The target was the PRC barrel domain of the ribosome maturation factor RimM from Staphylococcus aureus. Its site spanned several strands and adjoining loops.

Target sequence: ENEFYYSDIIGCTVFDDQETPIGRVINIFETGANDVWVIKGSKEYLIPYIADVVKEVDVENKKIIITPMEGL

Starting antibody Fv: VH: QVQLQQSGPRLVRPSQTLSLTCAISGDSINKNVSLWSWIRQSPSRGLEWLGRTLYVFVWLNDYAVSVKSRITVNPDTSRNQFTLQLNSVTPEDTALYYCARELMRAEKGYRYIGYWGQGTLVTVSS VL: QSALTQPASVSGSPGQSITISCTGTSSDVGDLDSVSWYQQHPDKAPKVLLYEVSKRPSGVSSRFSGSKSGNTASLTISGLQAEDQADYHCSSGHGFTDDVFGGGTKLTVL

Here is the predicted structure of the unmutated complex.
Amino acid sequence: ENEFYYSDIIGCTVFDDQETPIGRVINIFETGANDVWVIKGSKEYLIPYIADVVKEVDVENKKIIITPMEGL
Amino acid sequence: QVQLQQSGPRLVRPSQTLSLTCAISGDSINKNVSLWSWIRQSPSRGLEWLGRTLYVFVWLNDYAVSVKSRITVNPDTSRNQFTLQLNSVTPEDTALYYCARELMRAEKGYRYIGYWGQGTLVTVSS
Amino acid sequence: QSALTQPASVSGSPGQSITISCTGTSSDVGDLDSVSWYQQHPDKAPKVLLYEVSKRPSGVSSRFSGSKSGNTASLTISGLQAEDQADYHCSSGHGFTDDVFGGGTKLTVL
């Protein structure tokens, strides 16, 4: 399903659904509920790894697509 | 200048719900990389972190195991505040309660408590 | 039991330097690179003195310094003054884990 090693995710380039680059994943933190990804772009962003936010994960091409969020 | 101002009752009877409010001024509660915690202090337990609400495009919660079954921390963005609700209190919940803003360097996740509310002494007694 | 151990009390005379230790007692505390220190005067909220071991927020005197070695972090207060008499707490927290506090140290200035 949606089981990825952290090493597969760290370093991926993150895009919104318009293919605008947001940044790269530089770290992952566990929480009581969902993992939180740290994205370094023009600034640092924290996003939750949930289906409403992370739309696509392509480990082979180091590419992740997220939904546009308020504050991005 | 972020400031945290607490309010709520200072006496609560056993088995009731302890409710406290922390109002934020000087910044918005829903900033990315924003962690909002409740901490209590008693002579027997010292400082004890209870739980937090945090904003990462959605609101998430983390709760200490010792209170996880009884605690709720809720944000209220329209009033720029967050609340503590602790159900089924006993005299062991008597403590000085603080709200707090934690600051985190997102890259490495190092955290500290940058801002504390003034504290509310809550006594649980019949 | 706190996962961070501090001495219950320390004392010193004006002008001396004193050191308060904070030792991790379990693997749950981690590597202490996130250690922070708080000063608490009677009937007041704690206030941050140091974070990330040795960093000082704006407005905190350079008399307060921090270090770590192994699983022990240290707060050093140089040029001890009467107003330094307070409780001192260490804390550690990383990512979205619990905040862990030491038991606190009462500093008495003789």

All structures and changes in binding were computed, and none was measured. Numbering is sequential along each chain rather than by an antibody scheme. Binder residues are marked VH or VL, and unmarked residues are the target's.

Initially, VH V33, V56, F57 and V58 covered a hydrophobic patch around target L46, I47, P48 and M69. VL F96 lay against F29, T31 and V36, and VH E107 against I26. Each mutant was made from the baseline, the best design so far, and its substitutions were kept only where stated.

Mutant 1 combined VH N to V at position 32, A to W at 106 and K to I at 108. The original residues grazed the target around L46 and F29. The complex was predicted to be slightly less stable. VH W106 packed against F29, V38 and L46, but VH V56 lost P48 and VH F57 lost L72, possibly offsetting that gain.

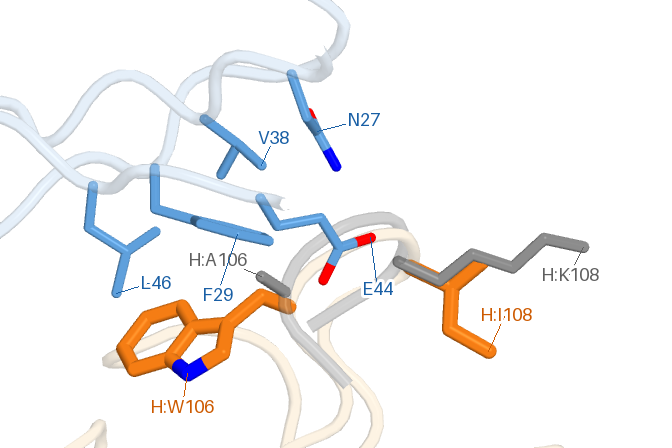
VH A to W at 106 and K to I at 108 near F29, V38 and L46, with old side chains gray, new ones orange and target residues blue. These views use one predicted model apiece and draw its polar contacts as dashes; the text goes by what most predictions agree on, which may be fewer bonds.

Mutant 2 changed VH K to L at position 108 and G to M at 109, both marginal contacts of F29. Predicted engagement fell below the baseline. No reliable pose emerged, although a side chain replacing glycine may have crowded or constrained CDR-H3.

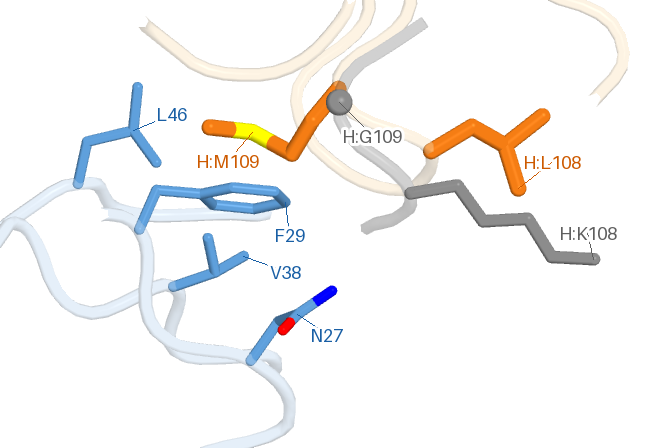
VH K to L at 108 and G to M at 109, near N27 and F29.

Mutant 3 paired VH F to Y at position 57 with VL F to N at 96. The first phenylalanine had contacted I47, M69, G71 and L72, and the second F29, T31 and V36. The prediction was impaired binding. VH Y57 shifted toward P48 and V53, while VL N96 hydrogen-bonded to the E30 backbone but left T31 and V36. Added polarity probably suited these largely nonpolar surfaces poorly.

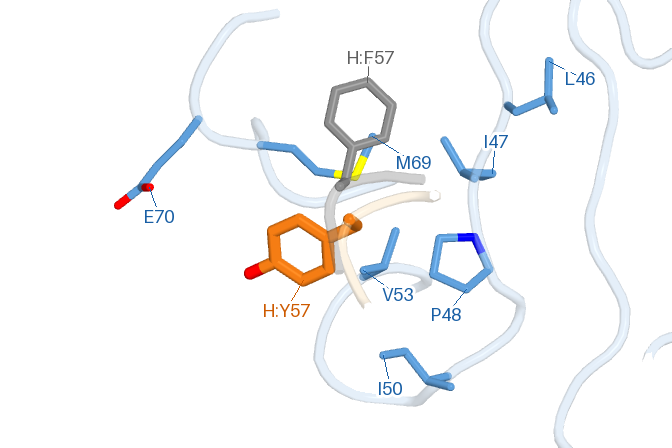
VH F to Y at 57, near I47, P48, V53 and M69.

Mutant 4 carried VH F to L at position 57, L to V at 60 and G to F at 109. VH F57 had occupied the M69 patch, VH L60 had skimmed N34 and V36, and VH G109 had skimmed F29. The modelled hold was far looser than the baseline's. No dependable pose was obtained, and bulk at VH 109 was again a suspect.

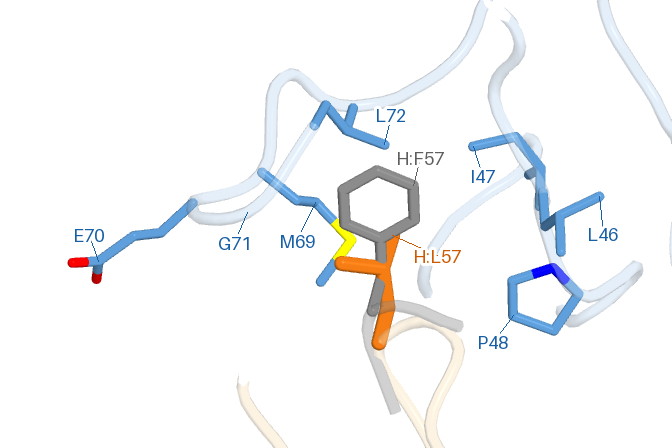
VH F to L at 57, near I47, M69 and L72.

Mutant 5 introduced VH V to L at position 56, VH K to Y at 108 and VL H to Y at 94. The valine had rested on L46 and P48, and the others had brushed F29. Predicted affinity was about the same. VH L56 exchanged P48 for V36 and VL Y94 packed against F29, while VH V58 lost P48, suggesting that gains and losses balanced.

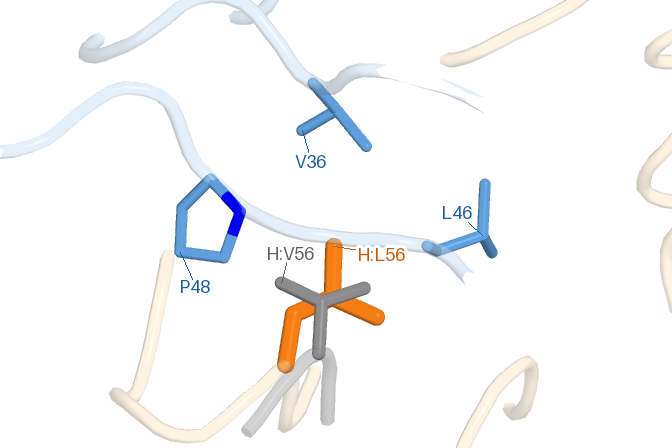
VH V to L at 56, near V36, L46 and P48.

Mutant 6 comprised VH N to I at position 32, F to M at 57 and L to M at 60. These residues had respectively grazed Y45 and L46, covered the M69 patch, and grazed N34 and V36. Binding was expected to differ little. VH I32 reached G71, VH M60 settled on N34 and V36, and VH M57 kept I47, M69 and L72. Flexible, nonpolar methionine apparently could stand in for the ring.

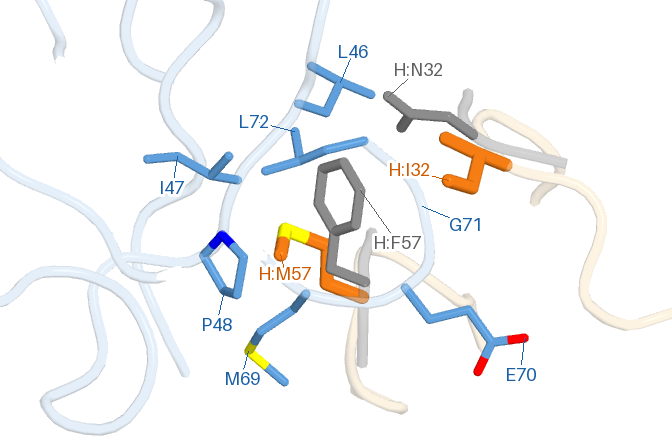
VH F to M at 57 and N to I at 32, near I47, M69 and G71.

Mutant 7 changed VH W to F at position 59, which had no stable contact, and G to V at 109, beside F29. The computed complex was less stable. Its pose was uncertain, as with the earlier glycine replacements, although a structural role for the tryptophan could not be excluded.

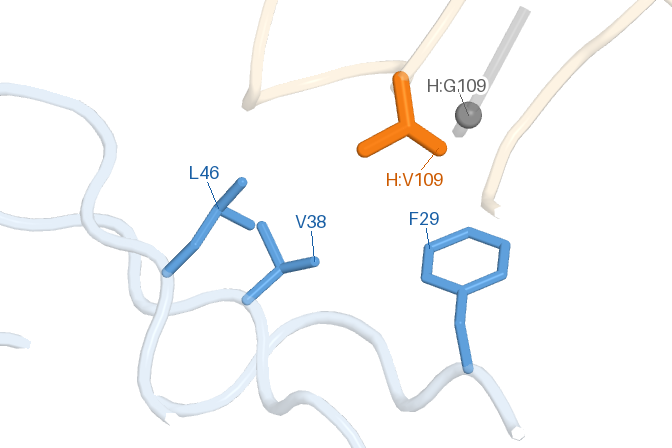
VH G to V at 109, near F29, V38 and L46.

Mutant 8 changed only VH V to A at position 33, which packed against L46. Predicted engagement improved, and this mutant became the baseline. Alanine retained L46, while VH V56 gained V36 and VL H94 packed against F29. The smaller side chain may have let neighboring loops settle closer.

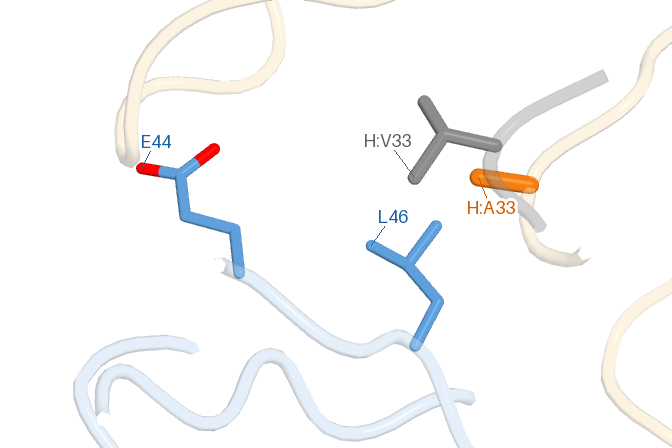
VH V to A at 33, near E44 and L46.

Mutant 9 combined VH F to V at position 57 with VL F to L at 96, replacing the rings on the M69 and F29 patches. Essentially no change in binding was predicted. VH V57 traded L72 for P48, and VL L96 kept F29, T31 and V36. Hydrophobicity seemed to matter more than aromaticity at both positions.

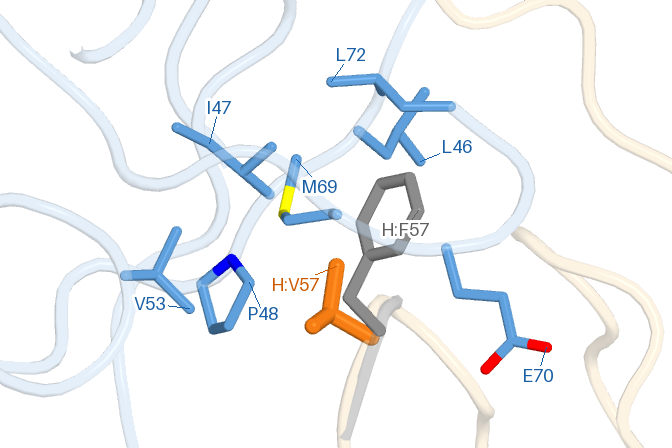
VH F to V at 57, near I47, P48, M69 and L72.

Mutant 10 changed VH V to M at position 56, which contacted V36, L46 and P48. Its predicted hold was far looser than the baseline's. The binder could not be placed reliably. Since leucine had been tolerated in mutant 5, methionine's longer reach may have exceeded the available space.

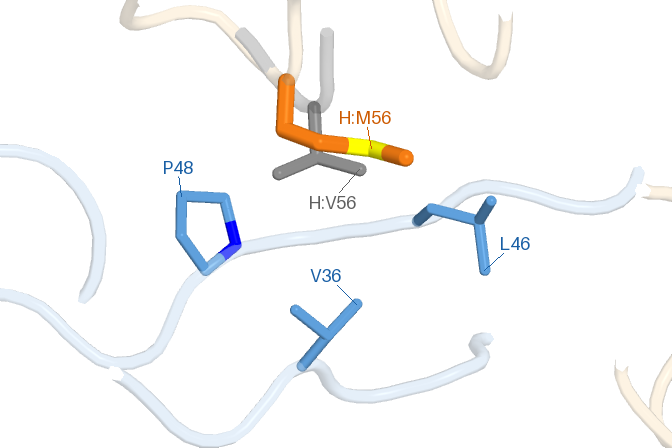
VH V to M at 56, near V36, L46 and P48.

Mutant 11 carried VH N to M at position 32 and G to I at 109. In this baseline, the asparagine hydrogen-bonded to the L46 backbone and the glycine brushed F29. Computed affinity was greatly diminished. No trustworthy pose resulted, and losing either the hydrogen bond or the glycine could have contributed.

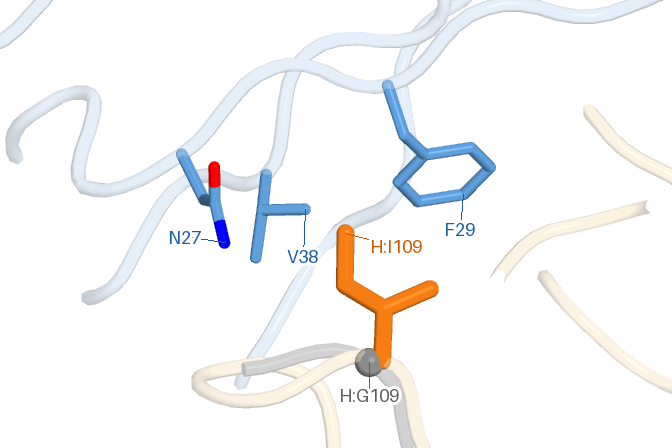
VH G to I at 109, near N27, F29 and V38.

Mutant 12 paired VH N to H at position 32, the partner of the L46 backbone, with V to I at 58, which lay on P48 and I50. Binding was expected to be tighter, and both substitutions entered the baseline. VH H32 kept the hydrogen bond and added packing against L46, while VH I58 retained both neighbors. Either could have helped by burying more surface.

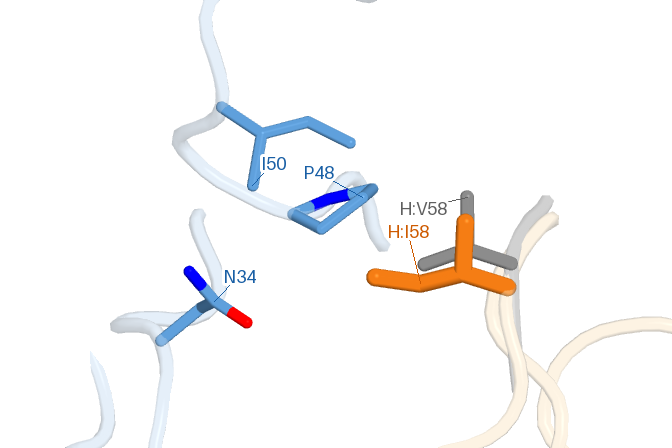
VH V to I at 58, near P48 and I50.

Mutant 13 combined VH A to Y at position 106, then against E44, with VL F to S at 96, on the F29 patch. The complex was modelled as slightly less stable. VH Y106 added L46, whereas VL S96 hydrogen-bonded to the E30 backbone and gave up F29, T31 and V36. As in mutant 3, a polar bond seemed a poor exchange for nonpolar packing.

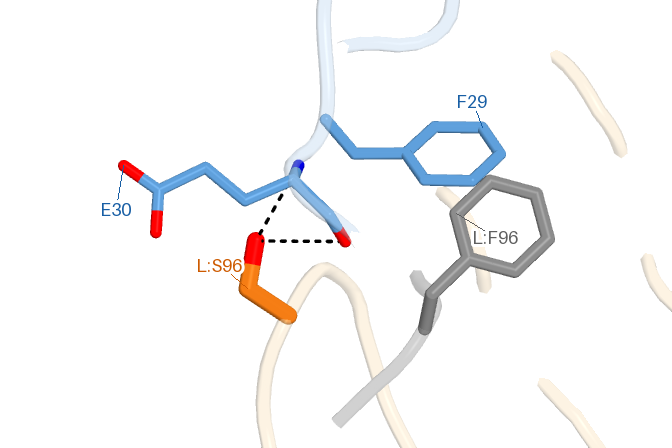
VL F to S at 96 near F29 and E30, with the old binder laid onto the new pose.

Mutant 14 changed VH E to M at position 107. The glutamate had packed against I26, made a backbone hydrogen bond to N27 and sat near the like-charged E44. Predicted engagement was sharply reduced. Methionine kept I26 and N27 and added contacts with K40 and E44, so the contacts did not explain the loss. Attraction to K40, which formed a salt bridge with the glutamate in some models, may have mattered.

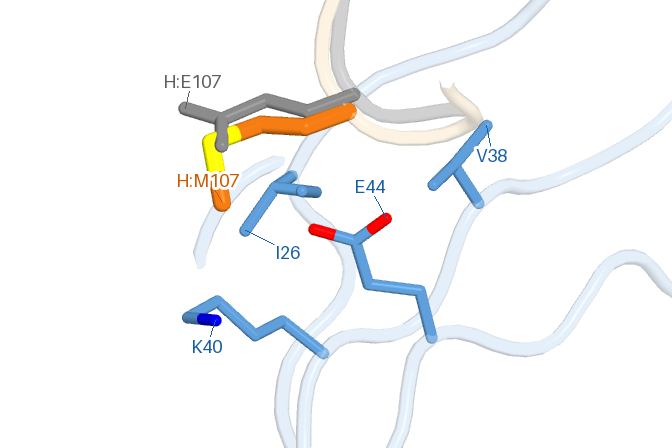
VH E to M at 107, near I26, K40 and E44.

Mutant 15 introduced VH A to M at position 106, VH K to L at 108 and VL S to T at 54. The alanine had contacted E44, the lysine had grazed F29, and the serine had no lasting contact. A slight improvement was predicted, and all three were kept. VH M106 spanned E44, Y45 and L46, and VH E107 gained the K40 salt bridge. Both were plausible contributors, but no substitution was isolated.

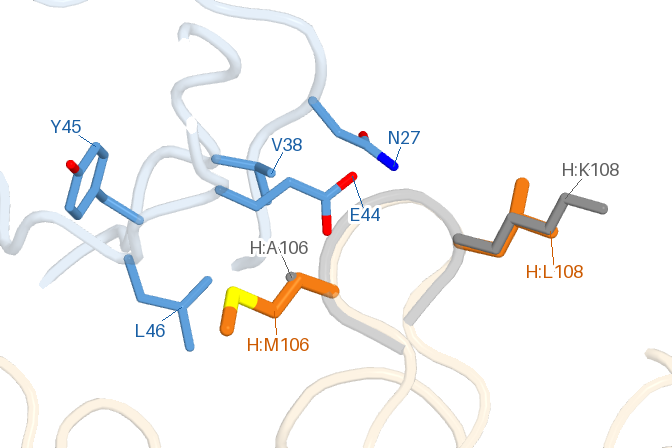
VH A to M at 106 and K to L at 108, near N27, E44, Y45 and L46.

Mutant 16 carried VH I to V at position 58, R to D at 105 and M to P at 106. The isoleucine had covered P48 and I50, the arginine nothing consistently, and the methionine E44 through L46. The predicted hold was neither clearly firmer nor looser, and the baseline stood. VH V58 kept its partners, VH D105 stayed unengaged, VH P106 touched only E44, and VH A33 lost L46. The extra packing at VH 106 therefore appeared dispensable.

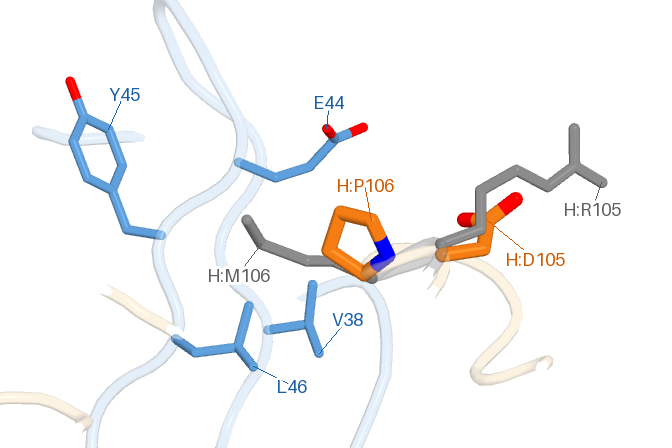
VH M to P at 106 and R to D at 105, near E44, Y45 and L46.

The best design was mutant 15, carrying VH H32, A33, I58, M106 and L108 with VL T54. It was predicted to bind far better than the starting Fv, with moderate confidence in the modelled interface.

Final sequence: VH: QVQLQQSGPRLVRPSQTLSLTCAISGDSINKHASLWSWIRQSPSRGLEWLGRTLYVFIWLNDYAVSVKSRITVNPDTSRNQFTLQLNSVTPEDTALYYCARELMRMELGYRYIGYWGQGTLVTVSS VL: QSALTQPASVSGSPGQSITISCTGTSSDVGDLDSVSWYQQHPDKAPKVLLYEVTKRPSGVSSRFSGSKSGNTASLTISGLQAEDQADYHCSSGHGFTDDVFGGGTKLTVL

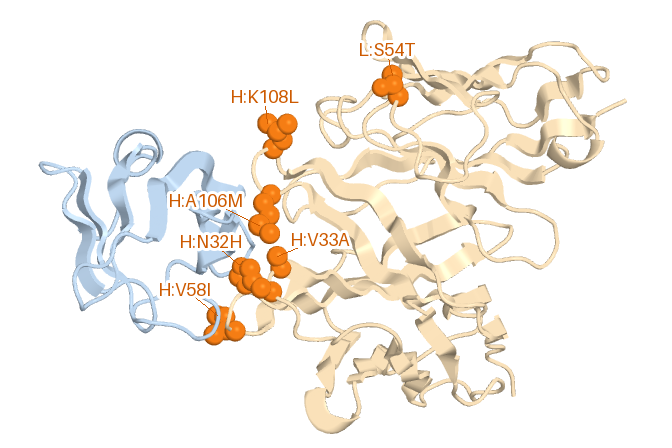
The final complex, with the target pale blue, the binder pale orange and side chains differing from the start as orange spheres.

Overall, the predictions favored closely fitted nonpolar coverage of two patches. Around L46, P48 and M69, they favored a small residue at VH 33, a compact aliphatic one at VH 56, hydrophobic ones at VH 57 and 58, and a side chain at VH 32 able to hydrogen-bond to the L46 backbone. Around F29 and V36, they favored phenylalanine or leucine at VL 96. In CDR-H3, they supported glutamate at VH 107, near K40, and glycine at VH 109. The clearest choices to avoid were methionine at VH 56 or 107. Replacements of VH G109, polar residues at VL 96 and aromatic rings at VH 106 also accompanied weaker predicted binding, the last only slightly, although all were tested only alongside other substitutions.